# Mutating a minibinder against a Streptomyces PAP2 family protein

Target, a Streptomyces phosphatase PAP2 family protein or a domain of it: MSALRSIKWPYAVIAVLAVAAASYGVLRPQLPAAFAFTQQKKPGATARVKQSPPPTLFTDAAIADLGRQVAAQHKKADDLFAHWKAQHGTTRDDKAFAAWAAQQVPAPPSAKTRTAELHQVQQLAKTRTAAGKKAATWLELYGKQDIWKLYLHDQRELIPAAQGKTEKAQLKSALTLAKTISDQLAARDKQPAPFVLDPTLRPDKHLKPGAKGPYSYPSRHAARAAAAVTVLSSFVPHRAQDYEWMQDEVVYSRVYMAGHVPSDILAGTLLGDLIGDYERAVSGS

Starting minibinder, 89 residues: MKDKIRFSFEDFSSELYDLRITDYTLSENKYPDGDYYDYTIESDNYVVSFFAYRNADGSFDDGRVKHAIIRRRGGSTFFPPDAIVEELE

Backbone model:
């Protein structure tokens, strides 16, 4: 493999196909398919994390309190899911499950409780550091889906391809259910995020006067993290504490940057735990 | 008796690291679908998970381990696809 071939392989193909128009970088209704295909390719989750490695994240001491509250949701979810399983067995029915799971998530706490939680978020914001903001920014961006997909990729390289394909489908389903149900609940309950209530908490978020959203209950990051951790821990039980650590980092970062109050995190975690329990039960594979 | 474990790896930014961990516990589980073992190392300062093959003499195969999750208790974390591991006296 010559350096000329490696640097020019896609351009040689594109140059041949696109002699008249390709190199002009314009909006390309007439771009060759190879050139357009190349420009539309996006890196996968492993490549994205690889290109943007994590900074120093939060200390164990910083994340421990919320992490204990998150861990306490597992038993609540297991007890609730036992009722679903008793009535529905292990048959996949995503629509029925999504409707049921949405009913299990508590209504938001009282306005008094949520105001007290806002004060906790405000006090935490006073302790922010440049390093903490950098960590939280990374966790907000790559803690949505990319880190969970990276963990799956690493495990998939060690197992038969058919099993890996099944596990990928499970994780994708878990992350999709978490987003869909949490968005539905957010639209139902309409709880303003902490930085909507106090815009000084996120000066980088330019809100229009009178904005009522975004809505923060339940937390989507928390739901995705809990669902992913439950599913990934079933694949690789001995890595469960690594997955739970990343979950704790992700959810803490949301409170640290005033995207959510603690009750948003706990409701999201409950939802995600239910989704994870469901995916384990129905996958049978 | 080995009482140190050393990891040599390159992170995603191509920086080279040489970590030495003492006073650790080691958990070992056979990976069910292959010849790899799943390891977890815990110490006051680190939690490390990795996949590795062991030789019949108990050593790590060529010292190579796969897909480590290396977490420093203090926030630093690394996800090297490969690392060299050495058990030290």
């Amino acid at each position: 493999m010559s350096a000329l071939r490696s640097i020019k392989w896609p351009y040689a193909v594109i140059a041949v196909l696109a002699v008249a128009a390709a190199s002009y970088g314009v909006l390309r209704p007439q771009l060759p398919a190879a050139f357009a295909f190349t420009q539309q390719k996006k890196p996968g989750a492993t490549a994205r994390v690889k290109q943007s490695p994590p900074p120093t994240l939060f200390t164990d001491a910083a994340i421990a309190d919320l992490g204990r509250q998150v861990a306490a949701q597992h038993k609540k979810a297991d007890d609730l899911f036992a009722h679903w399983k008793a009535q529905h067995g292990t048959t996949r029915d995503d629509k029925a499950f999504a409707a049921w799971a949405a009913q299990q998530v508590p209504a938001p706490p009282s306005a008094k409780t949520r105001t007290a939680e806002l004060h906790q978020v405000q006090q935490l914001a006073k302790t922010r550091t440049a390093a903490g903001k950098k960590a939280a920014t990374w966790l907000e961006l790559y803690g949505k889906q990319d880190i969970w997909k990276l963990y799956l990729h690493d495990q998939r390289e060690l197992i038969p391809a058919a099993q890996g394909k099944t596990e990928k489908a499970q994780l994708k389903s878990a992350l999709t259910l978490a987003k869909t149900i949490s968005d539905q609940l957010a639209a139902r309950d309409k709880q303003p995020a902490p930085f909507v209530l106090d815009p000084t908490l996120r000066p980088d978020k330019h809100l229009k006067p009178g904005a009522k959203g975004p809505y923060s209950y339940p937390s989507r990051h928390a739901a995705r993290a809990a669902a992913a951790v439950t599913v990934l821990s079933s694949f690789v039980p001995h890595r469960a504490q690594d997955y739970e650590w990343m979950q704790d980092e992700v959810v803490y970062s949301r409170v640290y940057m005033a995207g959510h109050v603690p009750s948003d995190i706990l409701a999201g975690t409950l939802l995600g735990d239910l989704i994870g329990d469901y995916e384990r039960a129905v996958s049978g594979s | 008796m080995k009482d140190k474990i050393r990891f040599s790896f390159e992170d995603f930014s191509s920086e080279l690291y040489d970590l030495r961990i003492t006073d650790y516990t080691l958990s070992e589980n056979k990976y069910p679908d292959g010849d790899y073992y799943d390891y977890t190392i815990e110490s006051d300062n680190y939690v490390v998970s990795f996949f590795a093959y062991r030789n019949a003499d108990g050593s790590f195969d060529d010292g190579r381990v796969k897909h480590a999750i290396i977490r420093r208790r203090g926030g630093s974390t690394f996800f090297p696809p490969d690392a060299i591991v050495e058990e030290l006296e």

The site was largely helical, and the binder met it with its strands and loops. At one end, binder Y31, Y36 and F51 gathered around target L158, with Y31 also reaching Q155 and I159. In the middle, binder N29, D38, S49 and I69 faced the charged and polar target residues H238, R239 and D242. Beyond them, binder R71 and R73 formed salt bridges with target D60, G75 paired with the backbone of L57, and F79 rested against P54, I147 and Y151.

All structures and binding effects described here came from computation, and none was measured. Each candidate was made from, and compared with, the best design at that point, called the parent sequence.

## Y31L

For the Y31L variant, predicted binding remained about the same. The binder's loop tyrosine had hydrogen-bonded to target Q155 and packed against L158 and I159. Leucine kept only L158, and in the shifted pose binder F51 lost target V236. A hydrophobic contact with L158 apparently sufficed in this background, but with no gain the parent sequence was retained.

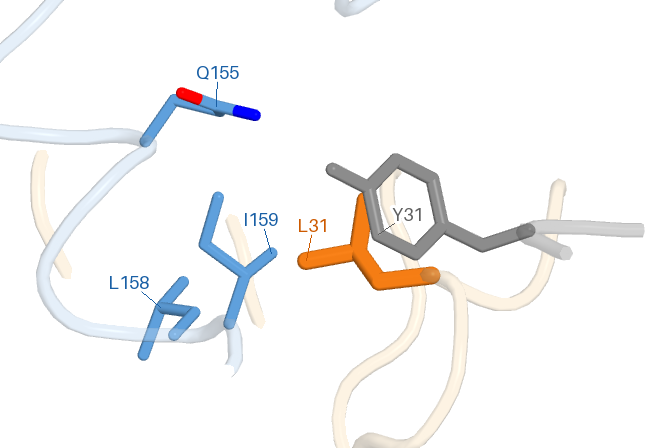
Y31L beside target Q155, L158 and I159, with the old side chain gray, the new one orange and target residues blue, as in all close-ups. Here and below, any dashes link polar atoms that lie close in one sampled model; the description keeps to bonds found in a majority of the models.

## Y31I/F51M

When edited by Y31I/F51M, the binder was predicted to bind far less strongly. No reliable complex emerged, so the new contacts were unknown. Binder F51, on strand 5, had lain against target L158, V236 and R239. Removing two aromatic rings around L158 may have undone that patch, although neither mutation could be blamed individually.

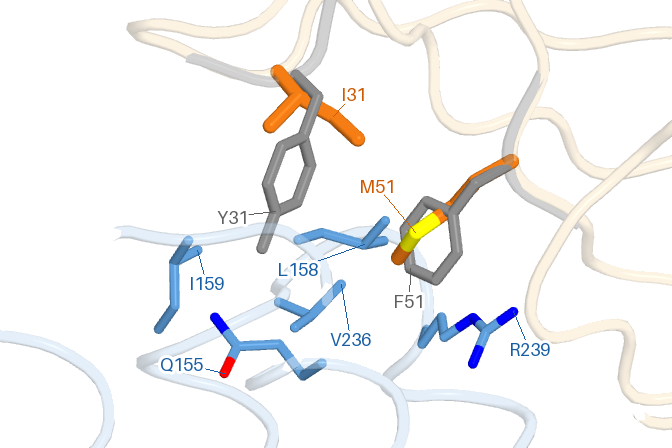
Y31I/F51M laid onto the earlier design's pose, near target Q155, L158, I159, V236 and R239.

## Y31E

With Y31E introduced, the computed affinity fell, and the binder's placement became uncertain. Since leucine had been tolerated here, losing the tyrosine was an insufficient explanation. More plausibly, a charged carboxylate was poorly suited to the nonpolar side chains of target L158 and I159.

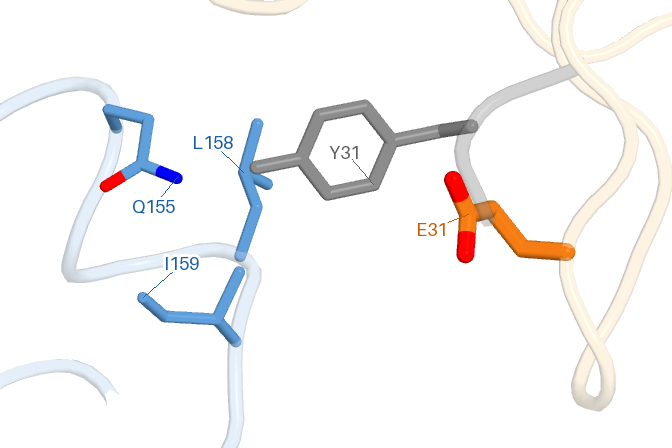
Y31E laid onto the earlier design's pose, near target Q155, L158 and I159.

## E42F

The modelled consequence of E42F was weaker binding. Binder E42, on strand 4, had only grazed target Q241, and the variant gave no dependable pose. So faint a contact did not explain the loss, though an aromatic ring may have fitted this polar edge badly.

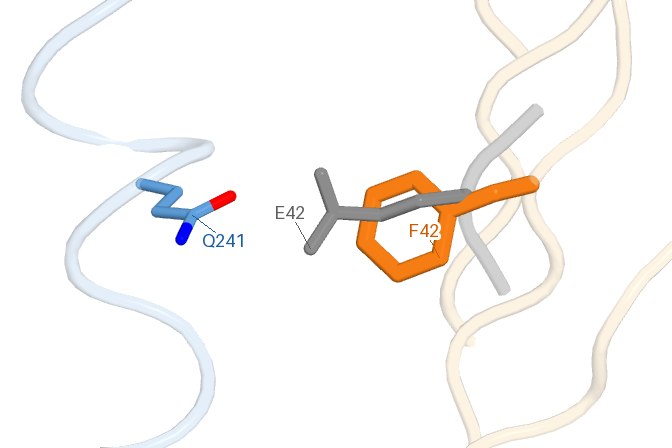
E42F and target Q241.

## D33G

Benchmarked against the parent sequence, D33G ranked higher for predicted binding. The binder's loop aspartate had hydrogen-bonded to target Q163, whereas glycine merely brushed I159, P160 and Q163. Binder F51 gained packing against target Q155. Glycine's flexibility, or the removal of a charge, may have let the loop settle in a way that outweighed the lost bond. D33G was carried forward.

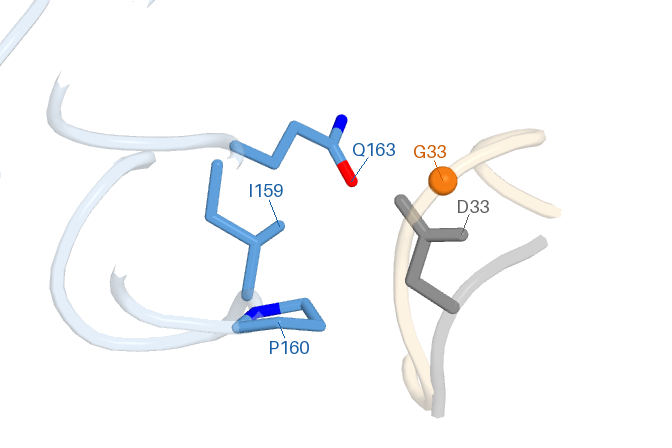
D33G beside target I159, P160 and Q163.

## Y31F/G75P

The Y31F/G75P variant probably bound much less strongly, according to the prediction, and could not be placed with confidence. In the new parent sequence, Y31 packed against target I159, F235 and V236 and hydrogen-bonded to Q163, E167 and the F235 backbone. Phenylalanine lacks the hydroxyl for such bonds. Proline, meanwhile, could have disrupted the backbone pairing of binder G75 with target L57. This candidate could not separate the two effects.

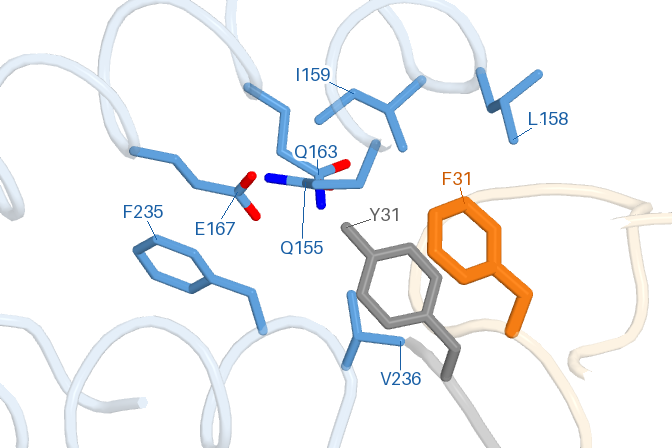
Y31F among target Q155, L158, I159, Q163, E167, F235 and V236.

## V47I/F79L

For the V47I/F79L variant, predicted binding deteriorated. Position 47, on strand 5, stayed marginal, with either side chain just reaching target D242. F79 had packed against target P54, I147 and Y151, but leucine made no lasting contact. As the pose shifted, binder D38 gained bonds to target H238 and R239, while E42, S49 and T77 lost contacts with target Q241, R239 and W245, respectively. The missing ring was the likelier cause, although it was not tested alone.

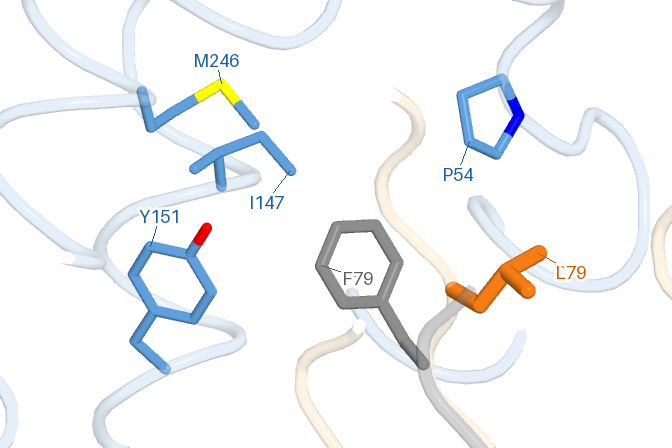
F79L beside target P54, I147, Y151 and M246.

## E42N/R71F

Edited by E42N/R71F, the binder was expected to bind far more weakly, and no trustworthy pose was found. Binder E42 had by then been hydrogen-bonded to target Q241, and R71, on strand 6, had formed a salt bridge with target D60 while lying against W245. Asparagine has a shorter reach than glutamate, and phenylalanine cannot pair with an acid, so either mutation may have contributed.

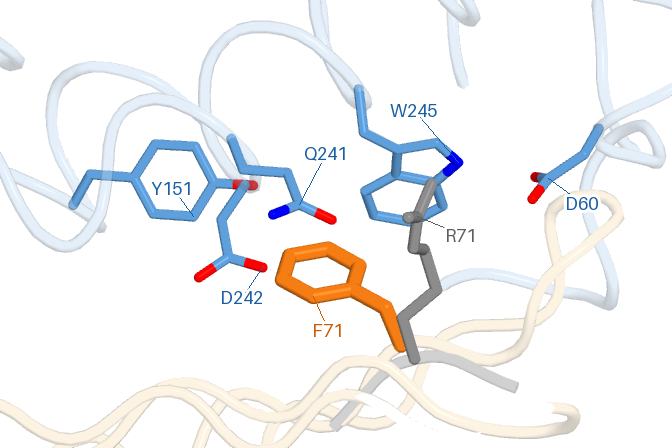
R71F laid onto the earlier design's pose, near target D60, Y151, Q241, D242 and W245.

## G75P

With G75P introduced alone, the predicted affinity fell steeply, and the complex was again uncertain. Glycine on binder strand 7 had made a backbone-to-backbone hydrogen bond with target L57. Proline has no amide hydrogen and restricts the backbone, so it probably prevented this pairing. G75P was thus enough to account for the Y31F/G75P result, leaving the effect of Y31F unknown.

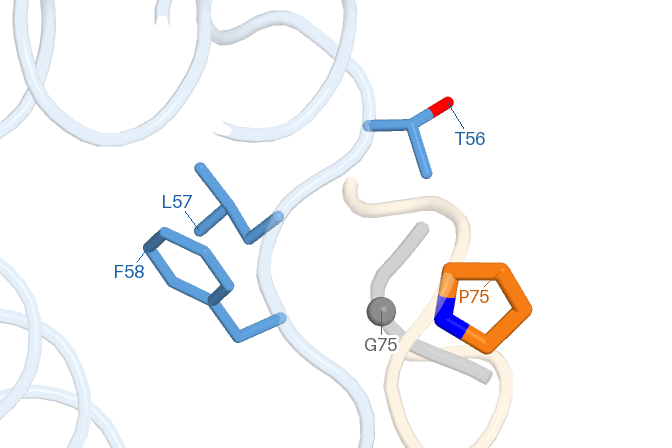
G75P beside target T56, L57 and F58.

## S27T/G74E

The computed effect of S27T/G74E was improved binding. On binder strand 3, S27 had skimmed target H238, and threonine made no persistent contact. Loop residue 74 stayed in light contact with target T56, L57 and T59 but left F58. The pose shifted, with binder S49 gaining packing on target R239 and F51 losing Q155. These contacts did not explain the gain or assign it to either mutation. Both were kept.

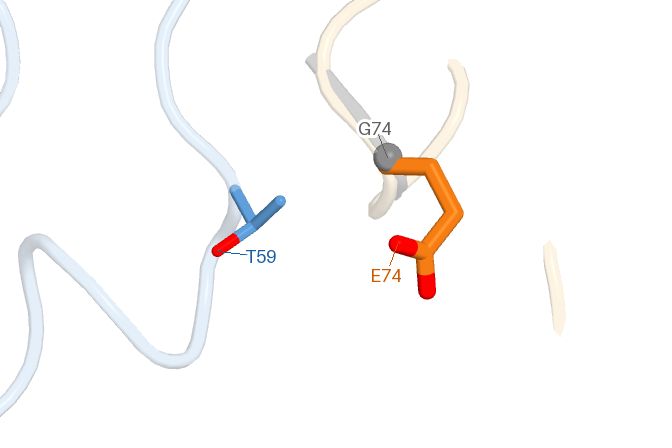
G74E near target T59, with the old binder laid onto the new pose.

## D38N/S49V

Against the parent sequence, D38N/S49V ranked far lower for predicted binding. On strand 4, D38 had lain loosely by target V236 and H238, and asparagine hydrogen-bonded to R239. On strand 5, valine kept serine's packing against target R239 but replaced its hydrogen bond to D242 with nonpolar contact. In the shifted pose, binder R71 gained a salt bridge with D242, while I69 lost both R239 and D242. Covering an acid with valine may have been costly, as may removing a negative charge near R239.

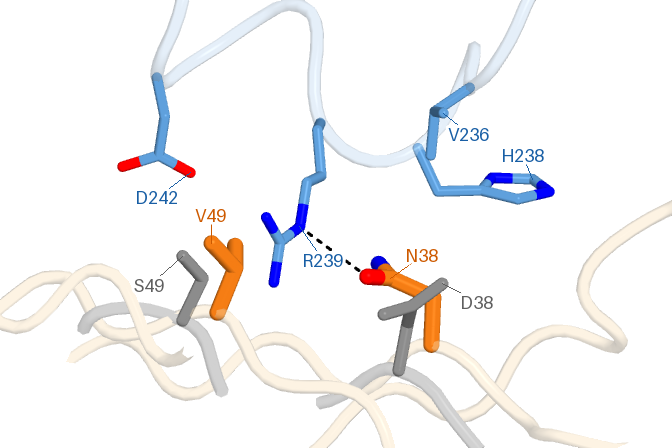
D38N/S49V beside target V236, H238, R239 and D242.

## T40R

The T40R variant was predicted to bind more strongly. Threonine on binder strand 4 had scarcely reached target H238. The longer arginine packed against and hydrogen-bonded to Q241 and formed a salt bridge with D242. The pose adjusted, giving binder D38 a salt bridge with target R239 and bringing Y31 onto L158 and the Q155 backbone. Complementary charges across this helical face probably underlay the gain, and T40R joined the parent sequence.

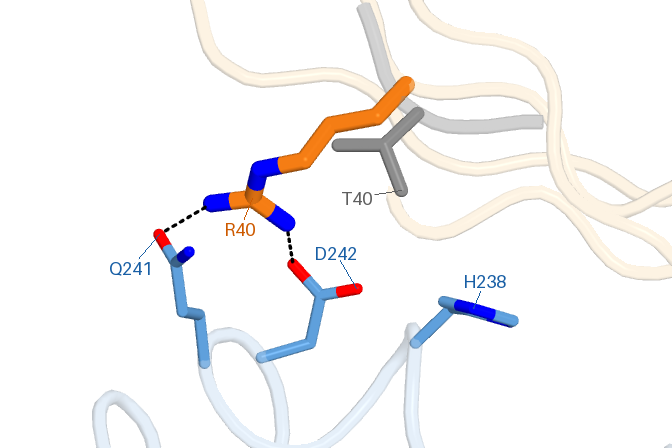
T40R beside target H238, Q241 and D242.

## N29A

For the N29A variant, modelled binding improved. Both asparagine and alanine, on strand 3, packed against target H238, but the smaller residue may have let its neighbours approach. In the shifted pose, binder T27 and the D38 backbone hydrogen-bonded to H238, and the P32 backbone to target Q163. Binder Y31 lost its bond to the target Q155 backbone, and H67 its bond to D154. N29A was retained.

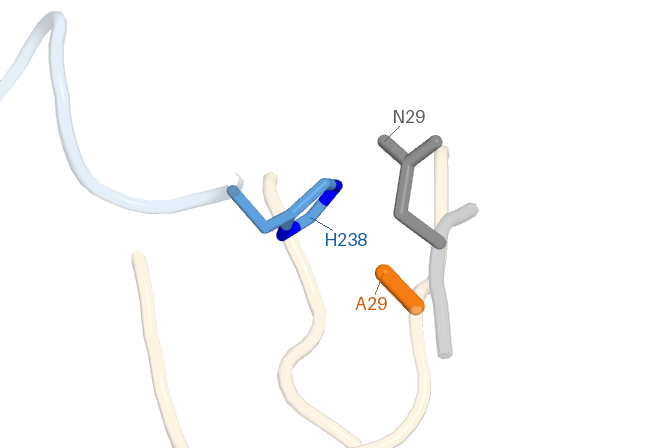
N29A and target H238.

## F50V

When edited by F50V, the binder was expected to bind about as strongly. Either side chain at this strand 5 position made only glancing contact with target R239. The pose shifted, restoring the Y31 and H67 bonds just lost and adding one from the binder S49 backbone to R239. Conversely, binder P32 lost target Q163, and K66 and H67 left L158. These exchanges apparently balanced, and the parent sequence stood.

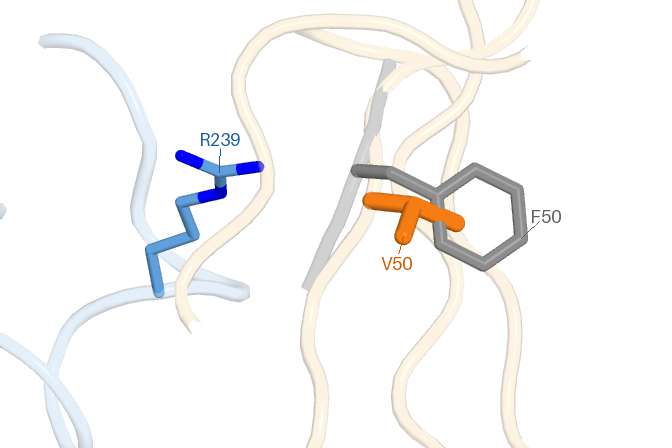
F50V and target R239.

## F51A/G75P

With F51A/G75P introduced, the computed affinity dropped sharply. The binder adopted a different pose, in which A51 kept only target L158, losing V236 and R239, and P75 lay against target T59 without the backbone bond to L57. Because G75P alone had caused a large predicted loss, the cost of removing the F51 ring remained unresolved.

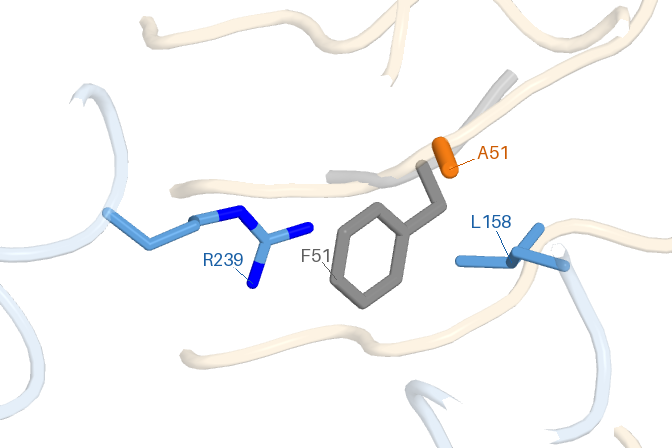
F51A near target L158 and R239, with the old binder laid onto the new pose.

## R6Y

The predicted consequence of R6Y was much weaker binding, with no reliable placement of the binder. R6, on binder strand 1, had made no consistent contact with the target, so the interface did not explain this result. An effect on the binder's own fold or charge was possible.

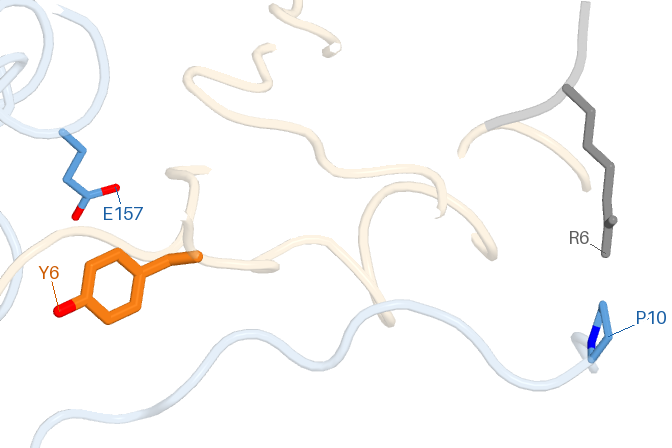
R6Y laid onto the earlier design's pose, with target P10 and E157.

## G34Y/H67E

Benchmarked against the parent sequence, G34Y/H67E ranked lower for predicted binding. Tyrosine, replacing a loop glycine that had brushed target L158 and I159, packed on I159 and hydrogen-bonded to Q163. At loop position 67, glutamate kept histidine's contact with target L158 and its backbone bond to R239 but lost H153 entirely. In the shifted pose, binder Y31 left target L158 and I159 for P237, and P32 lost Q163. Y34 may have displaced its neighbours, or E67 may have been unwelcome near target D154 and E157.

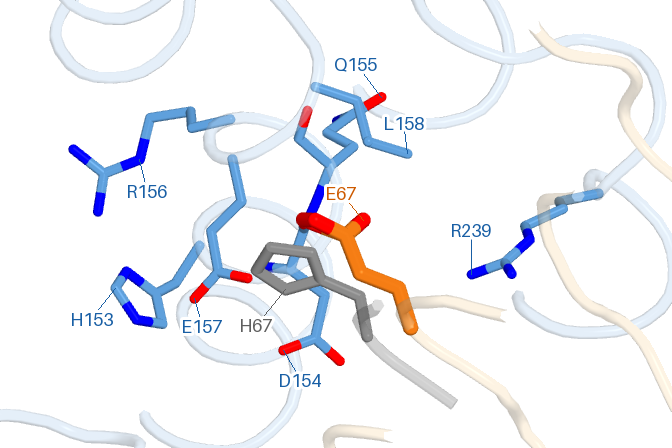
H67E beside target H153, D154, Q155, R156, E157, L158 and R239.

## The final design

The best design carried S27T/N29A/D33G/T40R/G74E. It ranked far above the start for predicted binding, and its interface was modelled with confidence.

Final sequence: MKDKIRFSFEDFSSELYDLRITDYTLTEAKYPGGDYYDYRIESDNYVVSFFAYRNADGSFDDGRVKHAIIRRREGSTFFPPDAIVEELE

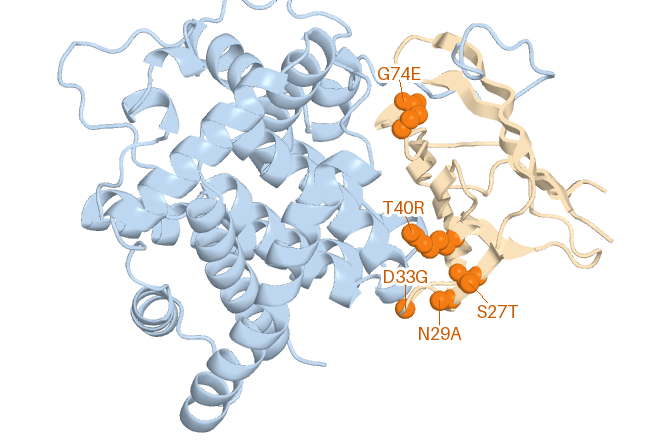
The whole final complex, with the target pale blue, the binder pale orange and side chains that differ from the start as orange spheres.

## What the target favored

Along the target's H238–D242 face, the predictions favored complementary polar groups: arginine at binder position 40 for Q241 and D242, aspartate at 38 for R239, and serine at 49 for D242. Small residues were preferred at 29, beside target H238, and at 33, beside I159 and P160. T27 and E74 helped as a pair, for unclear reasons.

Around target L158, the predictions favored hydrophobic packing from binder Y31 and F51, with leucine tolerated at 31 in the starting background. At the other end, they favored glycine at binder position 75 for backbone pairing with target L57. They also supported keeping R71 against target D60 and W245, F79 against P54, I147 and Y151, and H67 against H153, although the evidence for these, as for D38, S49 and F51, came from paired mutations.

The clearest substitutions to avoid, by prediction, were proline at 75, tyrosine at 6, glutamate at 31 and phenylalanine at 42.